# A helical minibinder against holin

The surface of holin that the binder covered was largely helical and hydrophobic. Phenylalanine, leucine and methionine side chains made up much of it, interrupted by a polar patch and bordered by lysines near the amino terminus.

Target sequence: MKKKLKHFFLETKTGKWIMKSLAVLNTLEGVIHLVVAGVGAWGLIDIQAYDIRAWTPVVENFIFGIFSILTGYALGSTGHHHG

Starting binder, 63 residues: SMLEEIYGLYSFNRDMNKKVLEAHREHYEEEGHDDYAVTISLLEIDIGNLDKFLASLEREMAA

Computed backbone of the complex, before any changes:
């Protein structure tokens, strides 16, 4: 039975390494989305495009990037006991 | 295609985050560590963002 997944991810050495790998992936994805947001914002400012519809993807990438990085940090910290 | 590869990667990441969320929820229910509550909230938010992004990829692949 797969009822002990919590012990696998939180207590075994293999599960902890998988969680660290996932933390890195979430952080990298976050950085990528922040870069996309920054490049998008730079281009829109350069052509003075301040229409809300043009800026929606910039805001969405920024939010996604921020929370993906925060999740990556949290996963890395949880694998290493607080303290 | 590139869209399909990106979709697969993000879908895998979403699925792994969900499994880790369930593991944290189960451990939090048993031990009640405050650190897990913050991580659970961040995982829930991040999975929601992943779901939205995956939905947008599905629309692009359908076009």
């Amino acid at each position: 039975m797969k009822k002990k997944l919590k012990h696998f991810f939180l207590e075994t050495k293999t599960g902890k390494w998988i969680m660290k790998s996932l933390a890195v992936l979430n952080t990298l994805e976050g950085v990528i989305h922040l870069v996309v947001a920054g490049v998008g914002a730079w281009g829109l400012i350069d052509i003075q495009a301040y229409d809300i519809r043009a800026w929606t993807p910039v805001v969405e990438n920024f939010i996604f990037g921020i929370f993906s990085i925060l999740t990556g940090y949290a996963l890395g910290s949880t694998g290493h006991h607080h303290g | 295609s590139m869209l399909e590869e990106i979709y697969g990667l993000y879908s895998f990441n979403r699925d792994m985050n969900k499994k880790v969320l369930e593991a944290h929820r189960e451990h939090y229910e048993e031990e009640g560590h405050d650190d897990y509550a913050v991580t659970i909230s961040l995982l829930e938010i991040d999975i929601g963002n992943l779901d939205k992004f995956l939905a947008s990829l599905e629309r692009e692949m359908a076009a």

All structures and binding outcomes here were computed, and none was measured experimentally.

The binder's first helix ran across target Phe9, Met19 and Leu22 and formed hydrogen bonds to target Asn26, Glu29 and His33. Its second helix lay along the target from Phe64 to Thr78. Each design was made from, and compared with, the best so far, called the reference.

## 1. L42E

Binder Leu42 rested against target Phe67, Leu70 and Thr71, with a backbone hydrogen bond to Thr71. The L42E variant was predicted to bind worse, and no reliable complex emerged. Burying a carboxylate among mostly nonpolar groups probably cost too much in lost hydration.

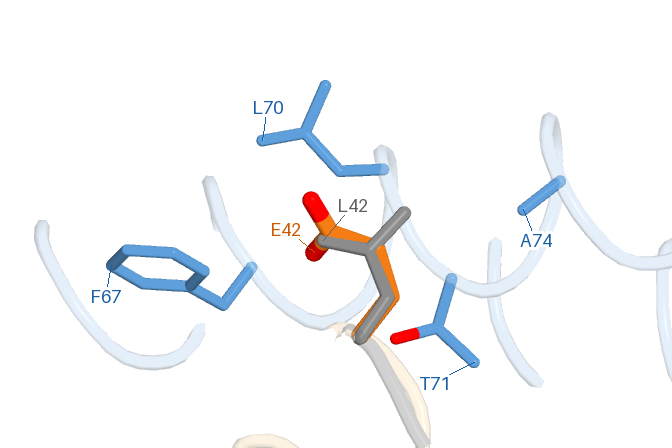
L42E, with the old side chain in gray, the new one in orange, and target Phe67, Leu70, Thr71 and Ala74 in blue. Dashes in these pictures mark polar contacts in a single prediction; the description keeps to bonds found in a majority of the models.

## 2. T39V

Binder Thr39, in the second helix, touched target Ala74. T39V weakened the predicted affinity and left the binder's placement uncertain. Valine has nearly the shape of threonine, so the hydroxyl may have mattered, although it had shown no hydrogen bond to the target.

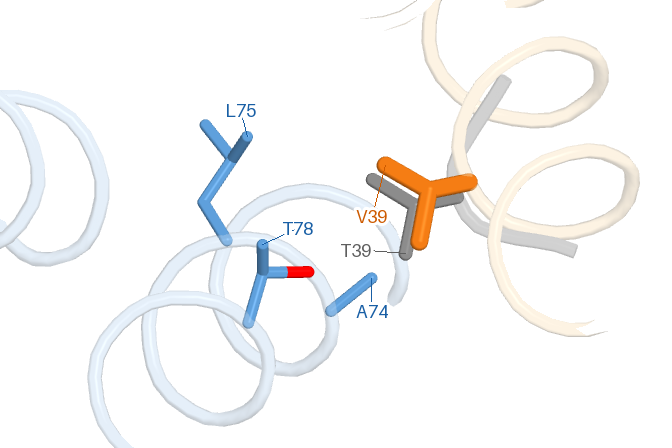
T39V beside target Ala74, Leu75 and Thr78.

## 3. D35E

Binder Asp35 had no persistent partner on the target. In the D35E variant, the modelled interaction was preserved, and the reference stood. The longer acid only grazed target Thr78, apparently too lightly to matter.

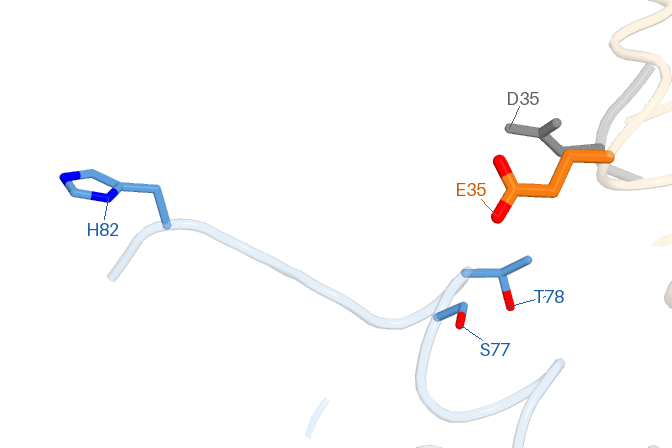
D35E with target Ser77, Thr78 and His82.

## 4. E30D/T39G

Binder Glu30 formed a salt bridge with target Lys6, while binder Thr39 met target Ala74. E30D/T39G gave a worse predicted binder, with no dependable pose. A shorter acid might reach the lysine poorly, and glycine both removes packing and loosens helices, but the two effects could not be separated.

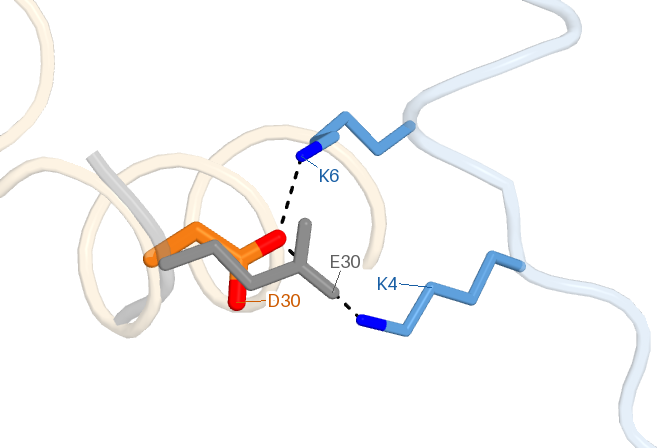
E30D near target Lys4 and Lys6.

## 5. T39F

This change put an aromatic ring in place of binder Thr39, opposite target Ala74. The T39F variant's computed engagement with the target faded, and its position could not be assigned reliably. Since valine had also fallen short, the site seemed to prefer a side chain both compact and polar.

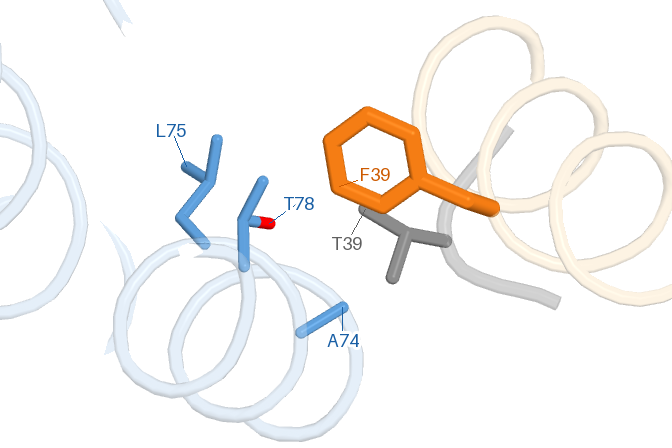
T39F with target Ala74, Leu75 and Thr78.

## 6. E30R/Y36F

Binder Glu30 paired with target Lys6, and binder Tyr36 leaned on target Thr78. The E30R/Y36F variant was predicted to bind far worse and yielded no trustworthy complex. Arginine plausibly turned attraction to the lysine into repulsion, though loss of the tyrosine hydroxyl may have contributed.

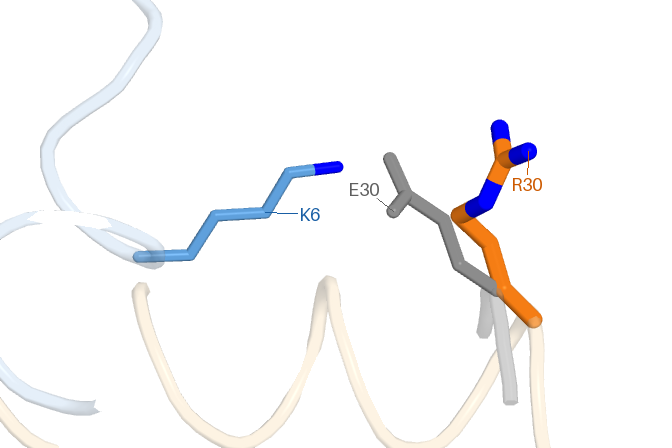
E30R, laid onto the earlier design's pose, beside target Lys6.

## 7. E26D

Binder Glu26, in the first helix, lay against target Lys6. E26D lowered the expected affinity, and the binding geometry became uncertain. Because the charge was unchanged, the likely cause was aspartate's shorter reach or its poorer fit to a helix.

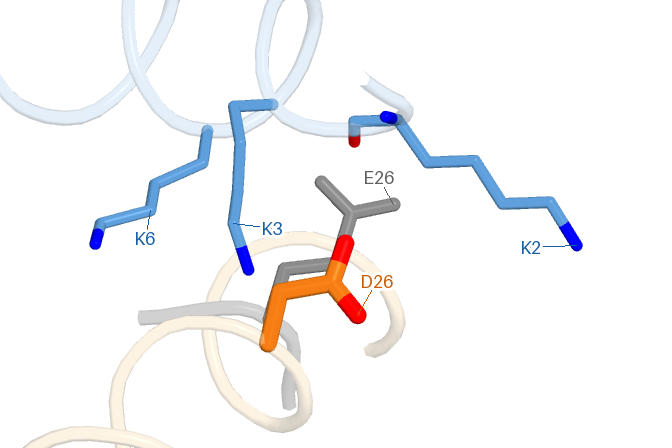
E26D near target Lys2, Lys3 and Lys6.

## 8. H33Y

Binder His33 sat in the loop between the helices, without lasting target contact. In the H33Y variant, the predicted interaction was strengthened, and this design replaced the starting binder as the reference. Tyrosine found no steady partner either, so the contacts did not explain the gain.

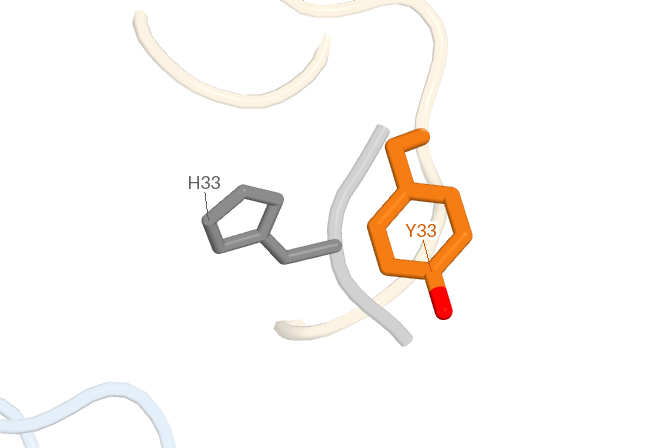
H33Y, with the old binder laid onto the new pose and no target residue close enough to draw.

## 9. D46N

Binder Asp46, in the second helix, touched target Thr71. D46N made a better predicted binder and was carried forward. Asn46 kept that contact and added a hydrogen bond to target Asn26. Elsewhere, binder Asn13 gained contact with target Leu25, binder Asn17 lost target Leu22 and Asn26, and binder Val20 lost target Leu22. A neutral amide probably suited the site because it can donate hydrogen bonds and is easier to bury than a carboxylate, particularly near target Glu29.

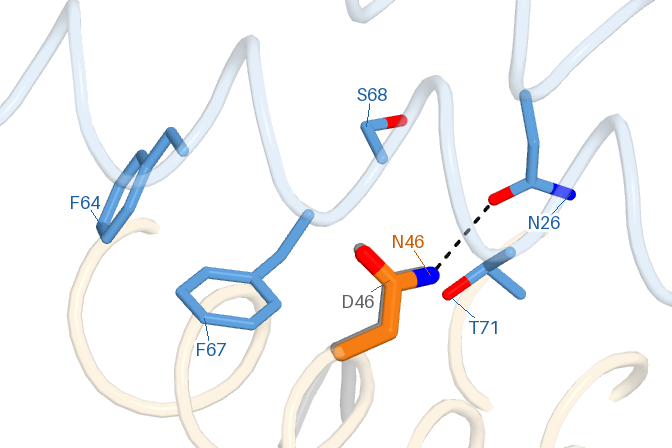
D46N among target Asn26, Phe64, Phe67, Ser68 and Thr71.

## 10. E26D

In the new reference, binder Glu26 contacted target Lys3 and Lys6 and hydrogen-bonded to the Lys6 backbone. The E26D variant's modelled engagement fell sharply. Asp26 touched only target Lys2, and binder Glu22 lost its contact with target Leu5. With the same change unfavorable in two backgrounds, glutamate's length appeared important for holding this end of the target.

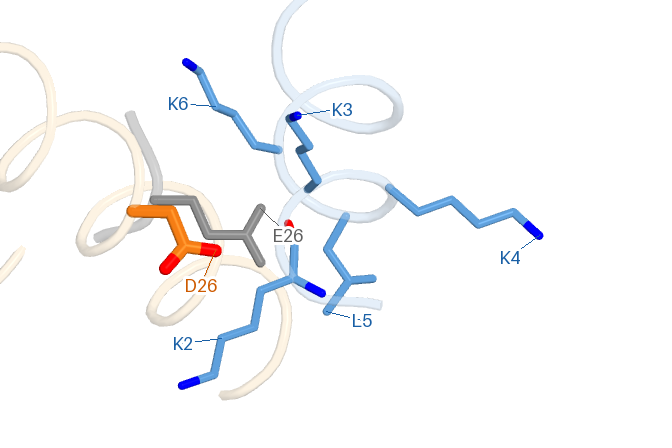
E26D alongside target Lys2, Lys3, Lys4, Leu5 and Lys6.

## 11. K19L/H27A

Binder Lys19 rested on target Phe9, and binder His27 on target Lys6 and Leu10. The K19L/H27A variant was predicted to bind far better and became the reference. Leu19 still met Phe9, while Ala27 touched only Lys6. Binder Tyr33 now reached target His81, and binder Glu31 hydrogen-bonded to target His82, although it also approached the like charge of target Glu11.

Leucine probably offered the aromatic ring a better nonpolar partner, and alanine may have let the chains settle together. Both residues also favor helices. Neither change was made alone, so the credit could not be divided.

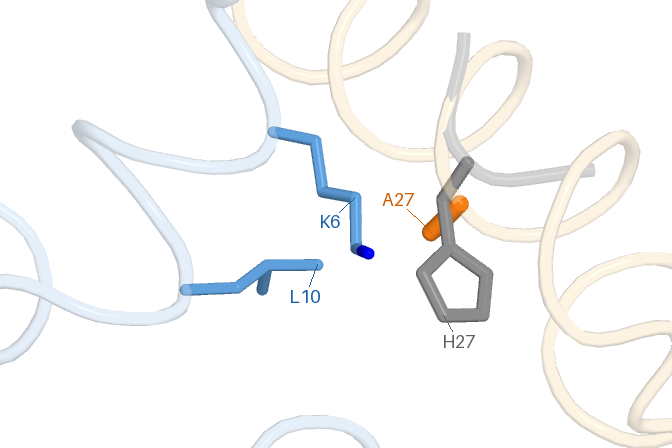
H27A beside target Lys6 and Leu10.

## 12. A37D/N46H

Binder Ala37 had no regular target contact, whereas binder Asn46 bonded to target Asn26 and touched Thr71. A37D/N46H weakened the computed affinity. Asp37 stayed out of contact, and His46 exchanged the old partners for hydrogen bonds to target Glu29 and Ser68 and packing against Phe64 and Ser68. Binder Asn17 and Val20 gained contacts, but binder Glu31, Tyr33 and Asp35 lost links to target His81 or His82. The ring may have shifted the binder, or the new acid may have disturbed its helix.

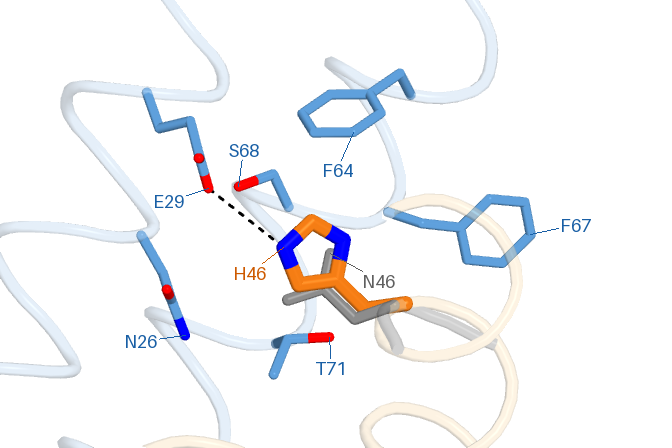
N46H among target Asn26, Glu29, Phe64, Ser68 and Thr71.

## 13. D35L

Binder Asp35 by now touched target His81 and hydrogen-bonded to it. In the D35L variant, the predicted interaction was maintained, and the change was not kept. Leu35 lay against target Ser77 and Thr78, while binder Tyr36 lost contact with His81. New packing seemingly offset the lost polar bond.

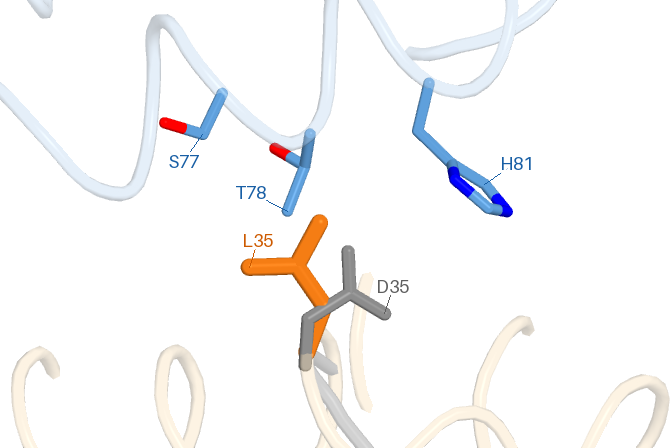
D35L with target Ser77, Thr78 and His81.

## 14. L19I

Binder Leu19 sat against target Phe9. L19I brought no appreciable change in predicted binding, so leucine stayed. Isoleucine touched both Phe9 and target Leu5, and binder Glu30 added packing against target Lys6. Either aliphatic shape appeared adequate for this patch.

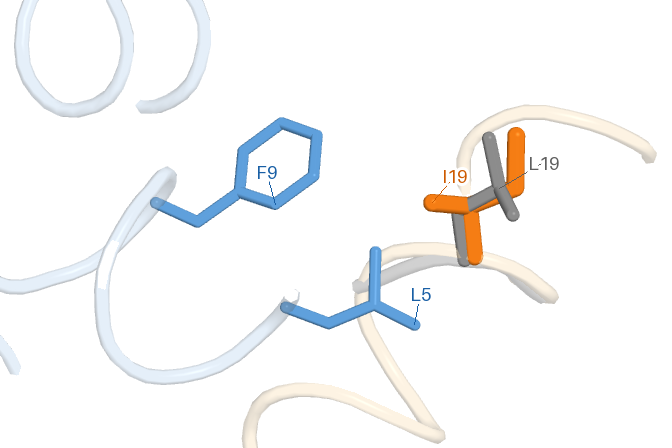
L19I beside target Leu5 and Phe9.

## 15. L42F

Binder Leu42 contacted target Phe67 and Leu70 and retained its backbone hydrogen bond to Thr71. The L42F variant's expected engagement remained steady, leaving the reference in place. Phenylalanine made the same contacts. Set beside the glutamate result, this suggested that nonpolar character mattered more than exact shape.

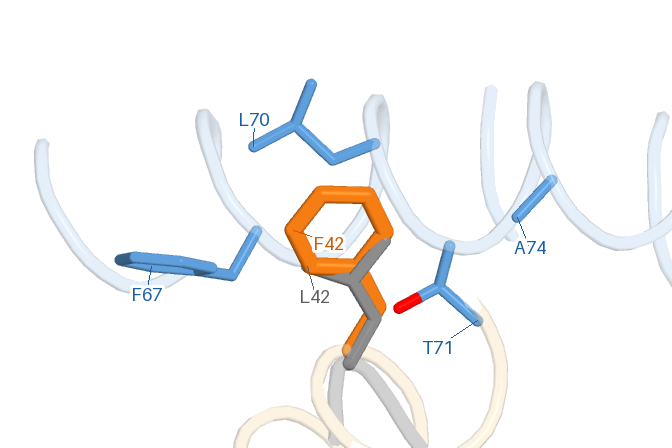
L42F against target Phe67, Leu70, Thr71 and Ala74.

## 16. N46Q

Binder Asn46 linked target Asn26 and Thr71. The N46Q variant was predicted to bind about equally and was not adopted. Glutamine kept both partners and added hydrogen bonds to target Glu29 and Ser68, while binder Asn17 replaced binder Asn13 in bonding to target Asn26. The extra bonds may only have repaid the cost of ordering and dehydrating a longer side chain.

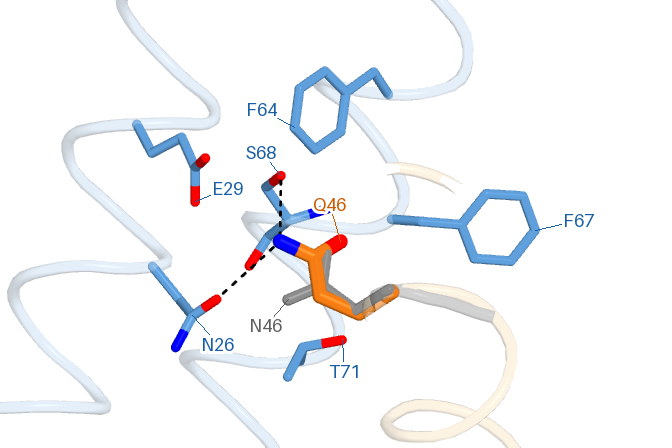
N46Q among target Asn26, Glu29, Ser68 and Thr71.

## 17. H24F

Binder His24 touched target Met19 and Thr78. H24F left the modelled affinity about as it was, and histidine was retained. Phenylalanine held both contacts and also reached target Leu10, which suggested that either ring could supply the packing needed here.

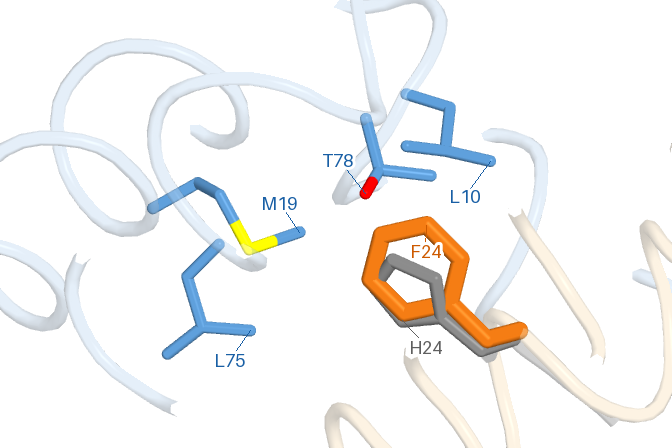
H24F with target Leu10, Met19, Leu75 and Thr78.

## 18. A27M

Binder Ala27 met target Lys6. In the A27M variant, the predicted interaction was greatly weakened. Methionine contacted Lys6 and target Leu10, as histidine once had. Binder Met16 lost target Phe9, and binder Glu31 moved away from target Glu11. Bulk at this position probably wedged the first helix out of its preferred seat.

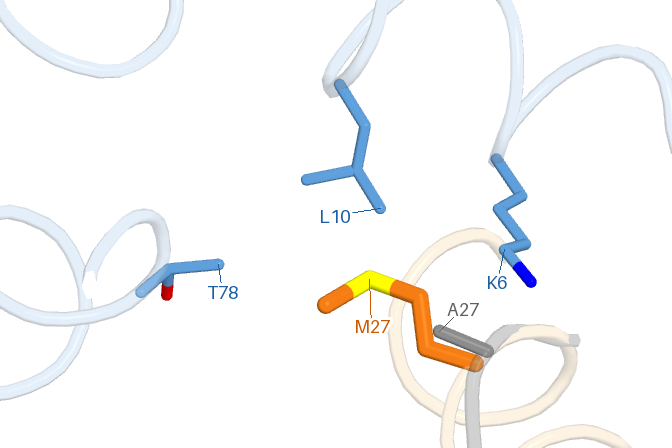
A27M beside target Lys6 and Leu10.

## 19. F53Y

Binder Phe53 lay against target His33 and Phe64. F53Y made essentially no difference to computed binding and was not carried forward. Tyrosine kept both contacts, so the ring presumably did the work and the hydroxyl was merely tolerated.

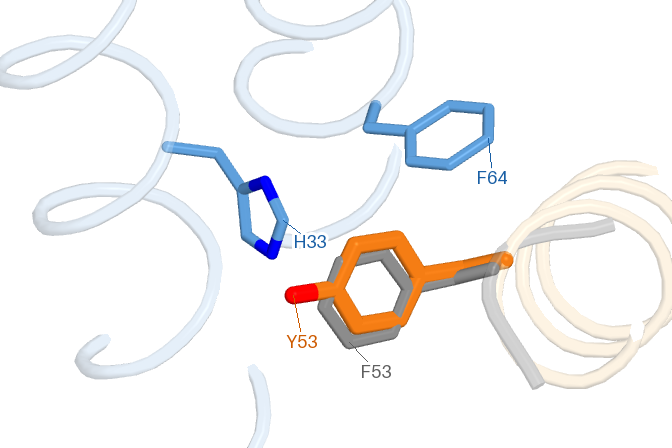
F53Y against target His33 and Phe64.

## The resulting design and the target's preferences

The best design overall was design 11, which carried K19L/H27A/H33Y/D46N and was predicted to bind far better than the starting binder.

Final sequence: SMLEEIYGLYSFNRDMNKLVLEAHREAYEEEGYDDYAVTISLLEINIGNLDKFLASLEREMAA

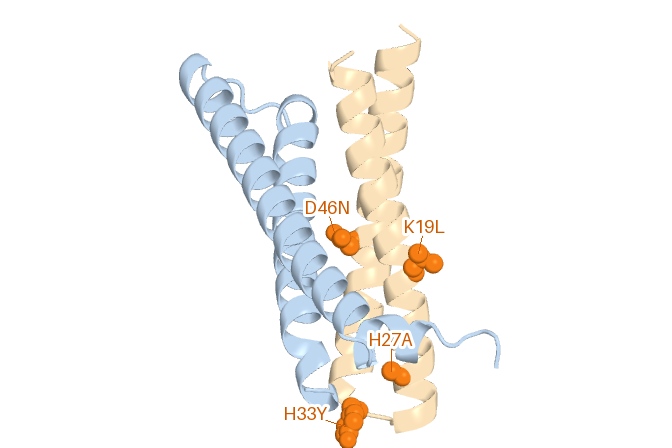
The whole final complex, with the target in pale blue, the binder in pale orange, and side chains that differ from the start as orange spheres.

The predictions favored nonpolar side chains over the target's hydrophobic patches: leucine or isoleucine at binder position 19 against target Phe9, and leucine or phenylalanine at 42 against target Phe67 and Leu70. Both rings examined at each of binder positions 24 and 53 served about equally. Binder Tyr10, Asn13, Met16, Val20, Leu43 and Leu50 also formed part of the modelled interface but were never varied.

At the polar patch, the predictions favored a neutral amide at binder position 46, within bonding reach of target Asn26. Near target Lys6, they favored glutamate at binder position 26, a small residue at 27 and, less certainly, glutamate at 30, which was changed only alongside other positions. Threonine was preferred at binder position 39 and tyrosine at 33, while 35 was permissive. They argued against an acid at 42 or 46, a shortened acid at 26, bulk at 27 and a nonpolar replacement at 39. Additional contacts alone were no sign of stronger predicted binding.